This notebook followed a 72-residue, three-helix minibinder against a Bacteroidales RNA polymerase sigma-24 subunit of the ECF subfamily. Proteins of this family help RNA polymerase recognise promoters. The chain modelled here may be one domain of the full protein.

Target sequence: MQDTERSELYLISHGNEMAFDGFMERYSAKIFYHIFGILGDYELSEELSSDVFLEVWQHRKELPKIGNILGWINTIAFNKAVSALRKKRKKQNISLEEVPDFYFPELKSPIDGIISEEECRKLNKAIDALPPRCKHIFFLAKIEEMSYDEISQLLQISKATVNYHISFALSVLREKLRKAM

Every structure and every outcome below was computed, not measured: the binding calls are predictions taken from a model's own score for the interface.

Starting binder, the first parent sequence: MRRRLSTEELFEEGYRLIREFARRLAREGGGRMSEREIRRRFRRYIRENLPNDPSESFIQFLYLRFIILYMS

This is the structural model for those sequences.
């Protein structure tokens, strides 16, 4: 039941900063890891995460109308991350050696994760190599487990387009996993 | 009870279970099943057969690997 969350969004929409602080605490880690998964730059990702929440606050009056708040915030985060990537140019020397935690954070914690890091790194590296639109849609569908209908409505694209991007992502990922790299 | 698997053993066993699940799914005509139902069955299968009581994140990793390698 989402009654408490809807009440929080209503309070935020009317300028309640305490409610907004609670909102930020709830979503900040997810937003950071989403952005970090796209950029691979820790400091920039923290900066953009703050910018995401500033934008949410600036548009607070629309919050009660949003059916999927996590999906909406993720779209803002994605757009800022892509803009930042384009602005900085793709840096050939951005390190991808460290496995981001955002896809599989508990593998690192509860499983004594140094050795498992290679298996997670291979999969995360493959996901990171997807075109940004495909990566975003794949993340929403397979990591956040949003329905294709919800993704279609959030991004204002057809379900056929969602399905196309997922199918393309899976075919690329399968090729990379079957090669021993 | 048996000893807990090491991290590498856990991944190896997970990969074996993925292959076994894929074979069972093929025998049962899983091509007509929704992804939601396949995911539900997969998660149950892993929890019932993996000795370390796997985390949700590890099950999700195994599921992503399963759908990438066997469902696409």
């Amino acid at each position: 039941m989402q009654d408490t969350e809807r009440s929080e969004l209503y309070l935020i929409s009317h300028g309640n900063e305490m409610a907004f602080d609670g909102f930020m605490e709830r979503y900040s880690a997810k937003i950071f890891y989403h952005i970090f998964g796209i950029l691979g730059d820790y400091e920039l990702s923290e900066e953009l995460s703050s910018d995401v929440f500033l934008e949410v606050w600036q548009h607070r009056k629309e919050l009660p109308k949003i059916g999927n708040i996590l999906g909406w915030i993720n779209t803002i985060a994605f757009n800022k991350a892509v803009s930042a990537l384009r602005k900085k140019r793709k840096k050939q020397n951005i390190s991808l050696e460290e496995v981001p935690d955002f896809y599989f954070p508990e593998l690192k914690s509860p499983i004594d994760g140094i050795i498992s890091e290679e298996e997670c790194r291979k999969l995360n590296k493959a996901i990171d190599a997807l075109p940004p639109r495909c990566k975003h849609i794949f993340f929403l569908a397979k990591i956040e487990e949003m329905s294709y209908d919800e993704i279609s409505q959030l991004l204002q694209i057809s379900k056929a387009t969602v399905n196309y991007h997922i199918s393309f992502a899976l075919s690329v990922l399968r090729e990379k996993l079957r090669k021993a790299m | 009870m048996r000893r807990r698997l090491s991290t590498e053993e856990l991944f190896e066993e997970g990969y074996r279970l993925i292959r076994e699940f894929a074979r069972r799914l093929a025998r049962e005509g899983g091509g007509r099943m929704s992804e939601r139902e396949i995911r539900r069955r997969f998660r149950r299968y892993i929890r019932e057969n993996l000795p370390n009581d796997p985390s949700e994140s590890f099950i999700q990793f195994l599921y992503l690997r399963f759908i990438i390698l066997y469902m696409s």

The target site combined greasy helix surface (L123, L173, L177) with charged residues (E119, K142, R174) and a loop running through L107, I115 and S116. Binder helix 3 supplied most of the contacts. Helix 1 lay near I115, S116 and E119, and helix 2 placed E35 in a salt bridge with K142.

## Trial 1

The replacements were F61->Y + S72->Y. In helix 3, F61 packed against target F104, L107, E119 and L123. At the C-terminal end, S72 packed on L170 and hydrogen-bonded to R174, partly through its own backbone.

When F61->Y + S72->Y was applied, binding was predicted to persist essentially unchanged, so the parent sequence stayed.

Y61 kept F104, E119 and L123, and exchanged L107 for C120. Y72 held no lasting contact. Tyrosine keeps phenylalanine's aromatic ring, which probably explains the similar fit at 61.

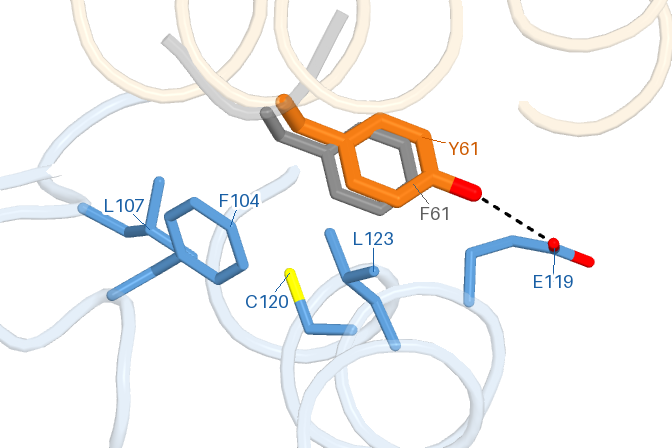
Close-up of F61->Y near target F104, L107, E119, C120 and L123; old side chain gray, new one orange, target residues blue. In every panel, a dashed line is a polar contact in that particular model; the text follows the consensus of the predictions, so the two can differ.

## Trial 2

The replacements were S57->Q + F58->Y + F61->Y + I67->W, all in helix 3. S57 hydrogen-bonded to target E106, F58 packed on L107, F61 sat among F104, L107, E119 and L123, and I67 lay against K142.

The mutant looked, by prediction, like a worse binder than the parent sequence, which was kept.

The model gave no trustworthy placement for the new side chains. F61->Y had been predicted neutral beside S72->Y, so the trouble may lie with the other three, perhaps in the added bulk of tryptophan or glutamine.

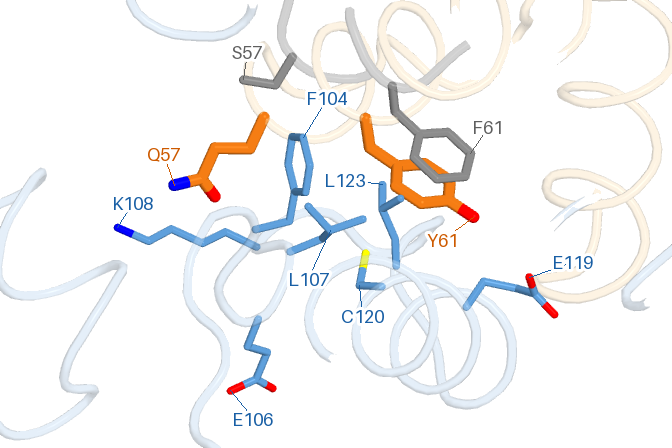
Close-up of F61->Y and S57->Q with target F104, E106, L107, K108, E119, C120 and L123.

## Trial 3

The replacements were E8->F + L10->A, both in helix 1. E8 packed against target I115, while L10 had no steady partner.

Variant E8->F + L10->A: a predicted loss of affinity. The parent sequence was retained.

No reliable pose came back. Phenylalanine should tolerate a greasy neighbour such as I115, so the known contacts do not explain the result.

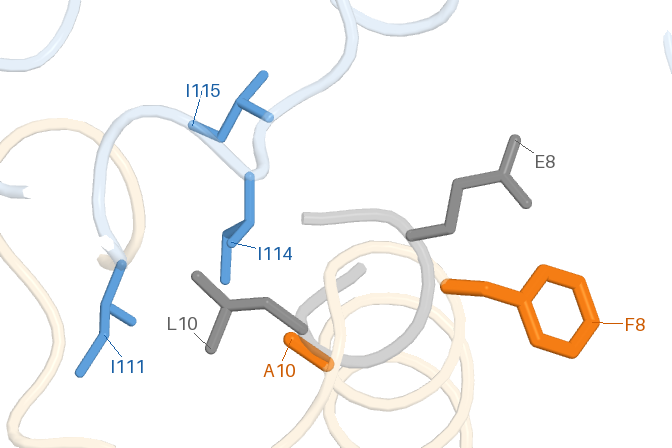
Close-up of L10->A and E8->F with target I111, I114 and I115.

## Trial 4

The replacements were L64->F + I67->V in helix 3. L64 packed on target F104 and L123, and I67 on K142.

L64->F + I67->V on the binder: predicted binding far down vs. the parent sequence, which carried on unaltered.

The new contacts could not be read with any confidence. One change added bulk and the other removed some, so a poorer fit in size is a plausible cause, though the two effects cannot be separated.

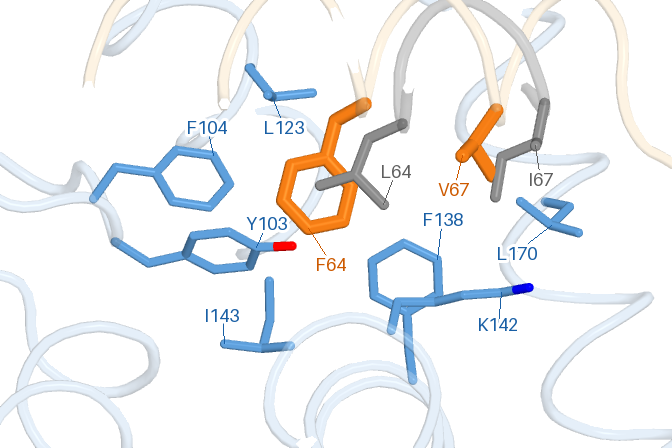
Close-up of L64->F and I67->V with target Y103, F104, L123, F138, K142, I143 and L170.

## Trial 5

The replacements were F61->K + L69->A in helix 3. F61 packed on target F104, L107, E119 and L123; L69 packed on L177.

When F61->K + L69->A was applied, contact with the target was expected to weaken, and the parent sequence stood.

The model did not settle on a dependable pose. Lysine would bring a charge to largely greasy surroundings, and alanine would offer L177 less surface; either could account for the drop.

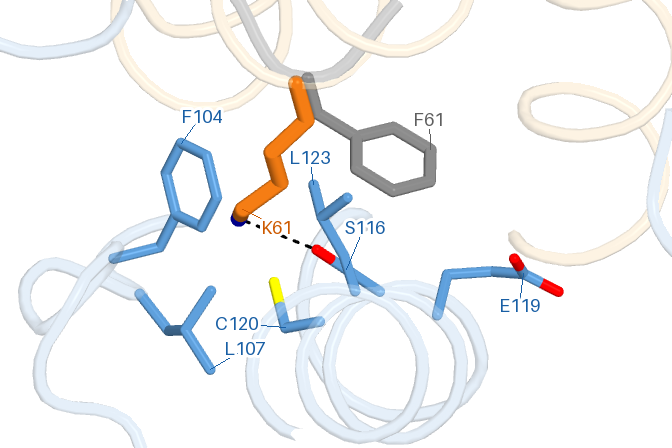
Close-up of F61->K with target F104, L107, S116, E119, C120 and L123.

## Trial 6

The replacements were T7->P in helix 1 + Y70->H in helix 3. T7 only grazed target I111, D112 and S116. Y70 had no steady contact.

The mutant looked, in the model, like a better binder than the parent sequence. P7 and H70 were carried forward.

P7 packed more firmly on I111 and D112, while H70 still touched nothing. The unedited L64 also gained K142 and I143. Proline's compact, apolar side chain may suit I111, but the pair was not tested separately.

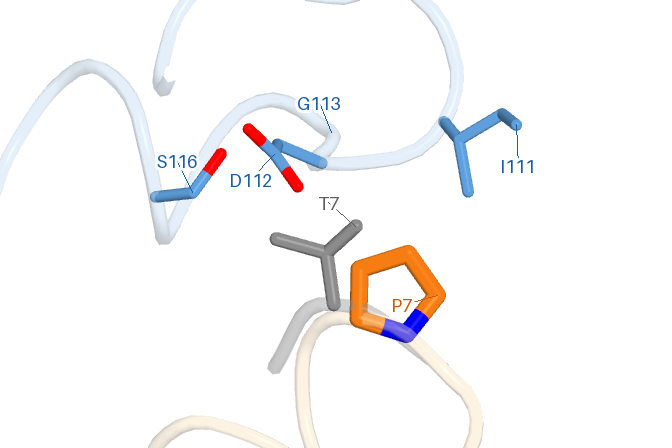
Close-up of T7->P with target I111, D112, G113 and S116.

## Trial 7

The replacements were R43->Q in helix 2 + I68->V in helix 3. R43 formed a salt bridge with target E145. I68 packed on L173, R174 and L177, and its backbone hydrogen-bonded to R174.

Variant R43->Q + I68->V: predicted affinity loss. The parent sequence, with P7 and H70, remained.

No firm pose was available. Glutamine carries no charge to pair with E145, and valine is smaller than isoleucine, so one or both probably mattered.

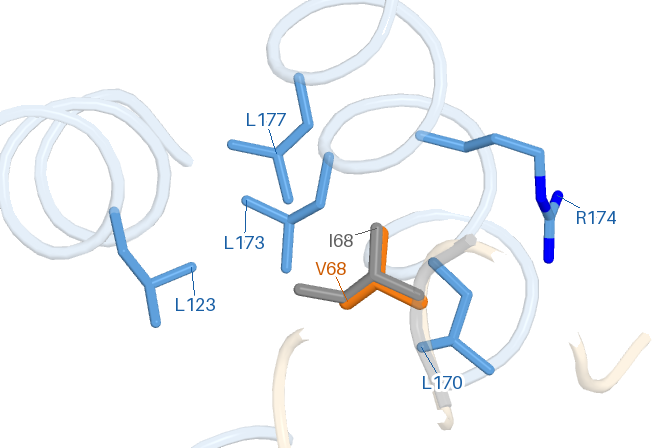
Close-up of I68->V with target L123, L170, L173, R174 and L177.

## Trial 8

The replacements were N52->G in a loop + Q60->L, R65->Y and L69->F in helix 3. N52 had no steady contact. Q60 packed on target F104 and hydrogen-bonded to the backbone of I143. R65 held a salt bridge with E119, and L69 packed on L177.

N52->G + Q60->L + R65->Y + L69->F on the binder: predicted binding up vs. the parent sequence. All four were carried forward.

F69 now covered R174, L177, R178 and M181, and L60 packed on I143. Y65 gave up the salt bridge for light touches, and G52 stayed free. The broader aromatic surface at 69 may have helped, but the credit cannot be divided among the four.

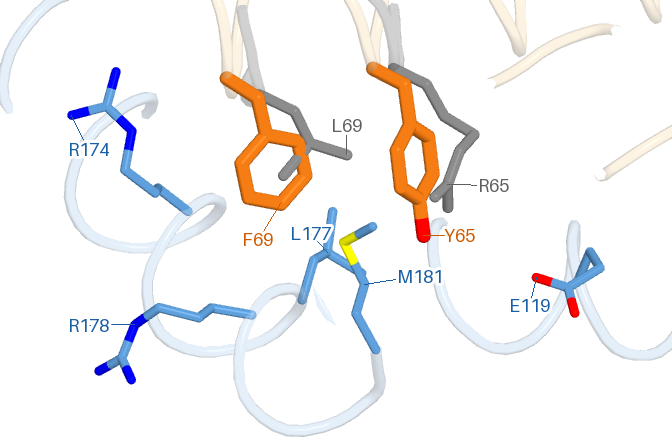
Close-up of L69->F and R65->Y with target E119, R174, L177, R178 and M181.

## Trial 9

The replacements were F58->M + I67->Q in helix 3. F58 now had no steady contact, while I67 packed on target K142 and L170.

When F58->M + I67->Q was applied, binding was predicted to weaken, and the parent sequence was kept.

M58 found I115, and Q67 hydrogen-bonded to K142 but let go of L170. Elsewhere, L10 left I111 and L64 left F138. Polar glutamine is probably a poorer partner for L170 than isoleucine.

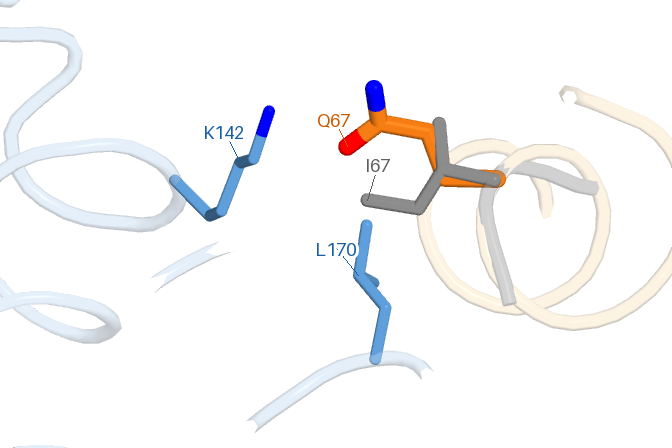
Close-up of I67->Q with target K142 and L170.

## Trial 10

The replacements were P7->L in helix 1 + E35->M in helix 2. P7 lightly touched target I111, and E35 held its salt bridge with K142.

The mutant looked, by prediction, like a far worse binder than the parent sequence, which stayed in place.

L7 shifted to I115, and M35 contacted nothing steadily. The R43 salt bridge with E145 disappeared too. Methionine has no charge to offer K142, a likely part of the loss, though P7->L may have contributed.

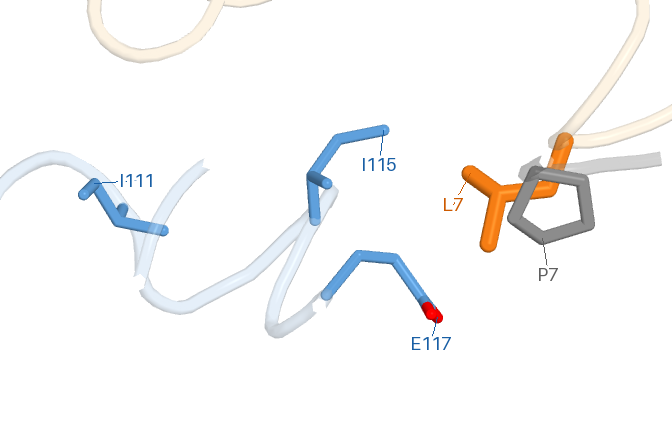
Close-up of P7->L with target I111, I115 and E117.

## Trial 11

The replacements were F58->D + F61->V in helix 3. F58 had no steady contact; F61 packed on target E119, C120 and L123.

Variant F58->D + F61->V: predicted affinity gain. Both were carried forward.

D58 packed on G113, I114 and I115, and its side chain hydrogen-bonded to the backbone of I114 and I115. V61 packed on I115 and C120, and Y65 gained a hydrogen bond to the backbone of E119. A polar side chain at 58 probably suits the exposed loop backbone, although the two edits were not separated.

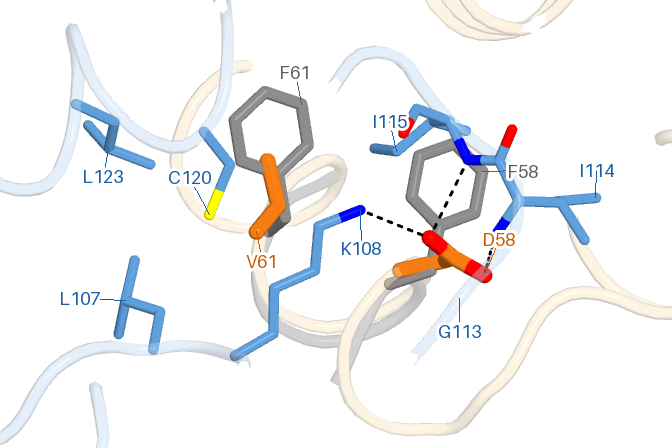
Close-up of F61->V and F58->D with target L107, K108, G113, I114, I115, C120 and L123.

## Trial 12

The replacements were G52->A in a loop + I68->E in helix 3. G52 skimmed target I114. I68 packed on L173 and R174, with its backbone hydrogen-bonded to R174.

G52->A + I68->E on the binder: predicted binding far down vs. the parent sequence, which was left as it was.

The mutant's contacts could not be trusted. Glutamate would place a charge against greasy L173, a likely penalty even with R174 nearby.

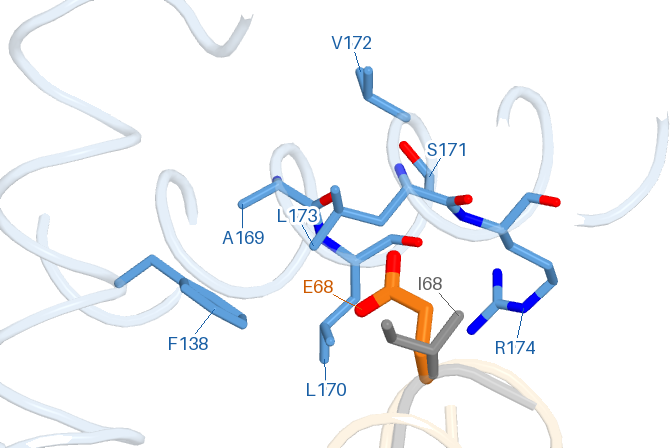
Close-up of I68->E, laid onto the earlier design's pose, with target F138, A169, L170, S171, V172, L173 and R174.

## Trial 13

The replacements were V61->R + I67->M in helix 3. V61 packed on target I115 and C120, and I67 on K142 and L170.

When V61->R + I67->M was applied, binding was predicted to weaken sharply. The parent sequence held.

R61 packed on L107, C120 and L123 and hydrogen-bonded to the backbone of L107, while M67 kept both old partners. More contacts did not bring a better prediction; arginine's charge beside greasy residues may be the reason.

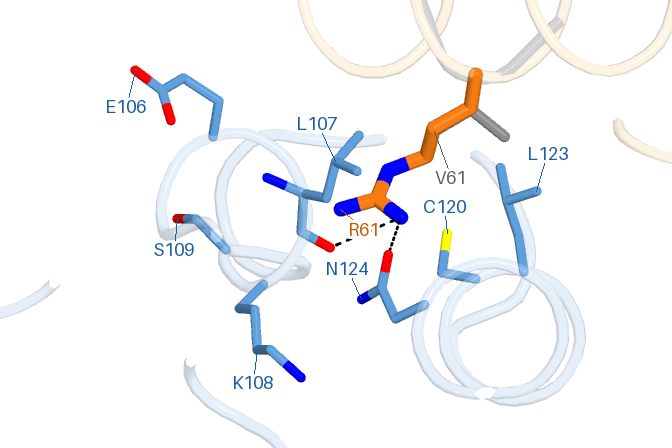
Close-up of V61->R with target E106, L107, K108, S109, C120, L123 and N124.

## Trial 14

The replacements were L10->M in helix 1 + L50->I and S55->P in loops + L60->F in helix 3. L10 packed on target I114, L50 brushed I115, S55 brushed D112 and G113, and L60 packed on L107.

The mutant looked, in the model, like a far worse binder than the parent sequence, which was kept.

M10 held I114, I50 reached it too, and P55 packed on P110 and G113. F60 moved from L107 to I143. Meanwhile R43 lost E145, V61 lost C120 and L64 lost F138. The larger ring at 60 may have disturbed its neighbours, but four changes came together.

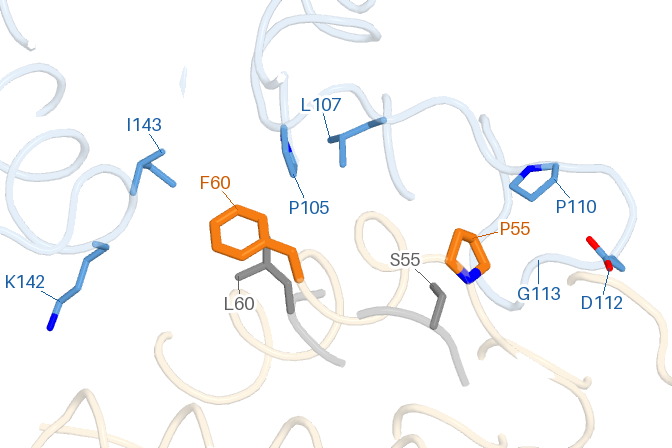
Close-up of L60->F and S55->P with target P105, L107, P110, D112, G113, K142 and I143.

## Trial 15

The replacements were S57->T + L60->F in helix 3. S57 just reached target K108, and L60 packed on L107.

Variant S57->T + L60->F: a large predicted loss of affinity. The parent sequence was unchanged.

T57 hydrogen-bonded to the backbone of E106 and packed on L107, while F60 spread over F104, L107 and I143. Again R43 lost E145 and V61 lost C120; Y65 also lost its hydrogen bond to E119. Phenylalanine's size at 60 is again a plausible cause.

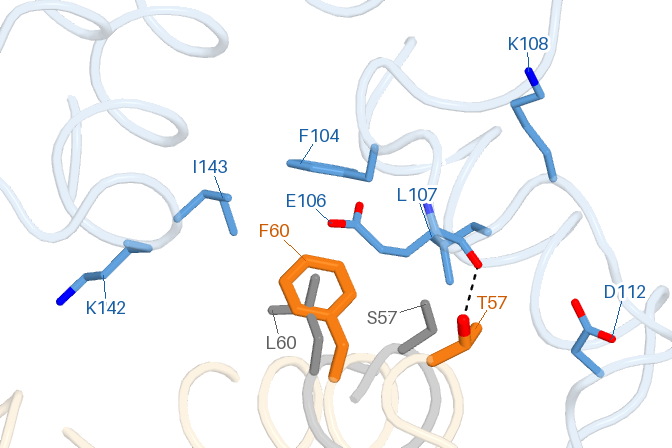
Close-up of L60->F and S57->T with target F104, E106, L107, K108, D112, K142 and I143.

## What this target wants

The best design overall was the parent sequence from trial 11, carrying T7->P, N52->G, F58->D, L60 in place of Q60, F61->V, R65->Y, L69->F and Y70->H. It was predicted to bind far better than the starting binder.

Final sequence: MRRRLSPEELFEEGYRLIREFARRLAREGGGRMSEREIRRRFRRYIRENLPGDPSESDILVLYLYFIIFHMS

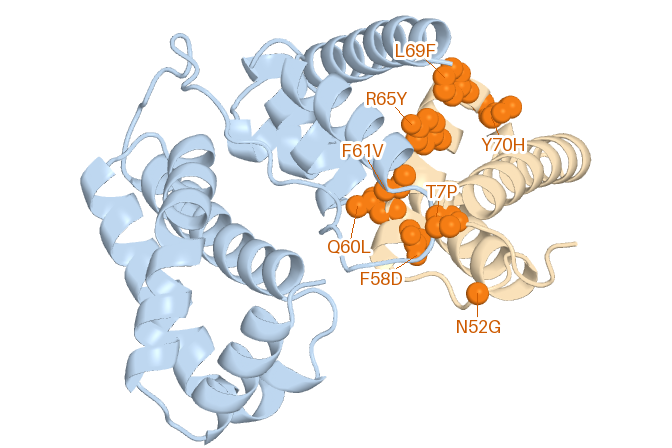
The whole final complex, target pale blue and binder pale orange, with side chains that differ from the start shown as orange spheres.

The predictions favor a greasy helix 3 with side chains of fitted size. Isoleucine at 67 and 68 faced K142, L170, L173 and R174, and every substitute tried there came with a predicted loss, though always in company. Leucine at 64 served L107, L123 and F138. Phenylalanine at 69 covered L177 and M181. At 60, leucine appeared in a gain and phenylalanine in two large losses. Position 61 accepted valine, phenylalanine or tyrosine, but lysine and arginine both accompanied losses.

The loop at G113 to I115 seems to want a polar partner: aspartate at 58 reached its backbone, where tyrosine and methionine had come with losses. Charge belongs where it can pair, as with E35 to K142 and with R39 and R43 to E145. Replacing E35 or R43 with an uncharged residue coincided with a predicted drop.

What to avoid, then, is charge against the greasy patch, extra bulk at 60, and the loss of those salt bridges. Contact number alone was a poor guide, as R61 showed. Since nearly every lesson comes from edits made together, single replacements would be the natural way to test them.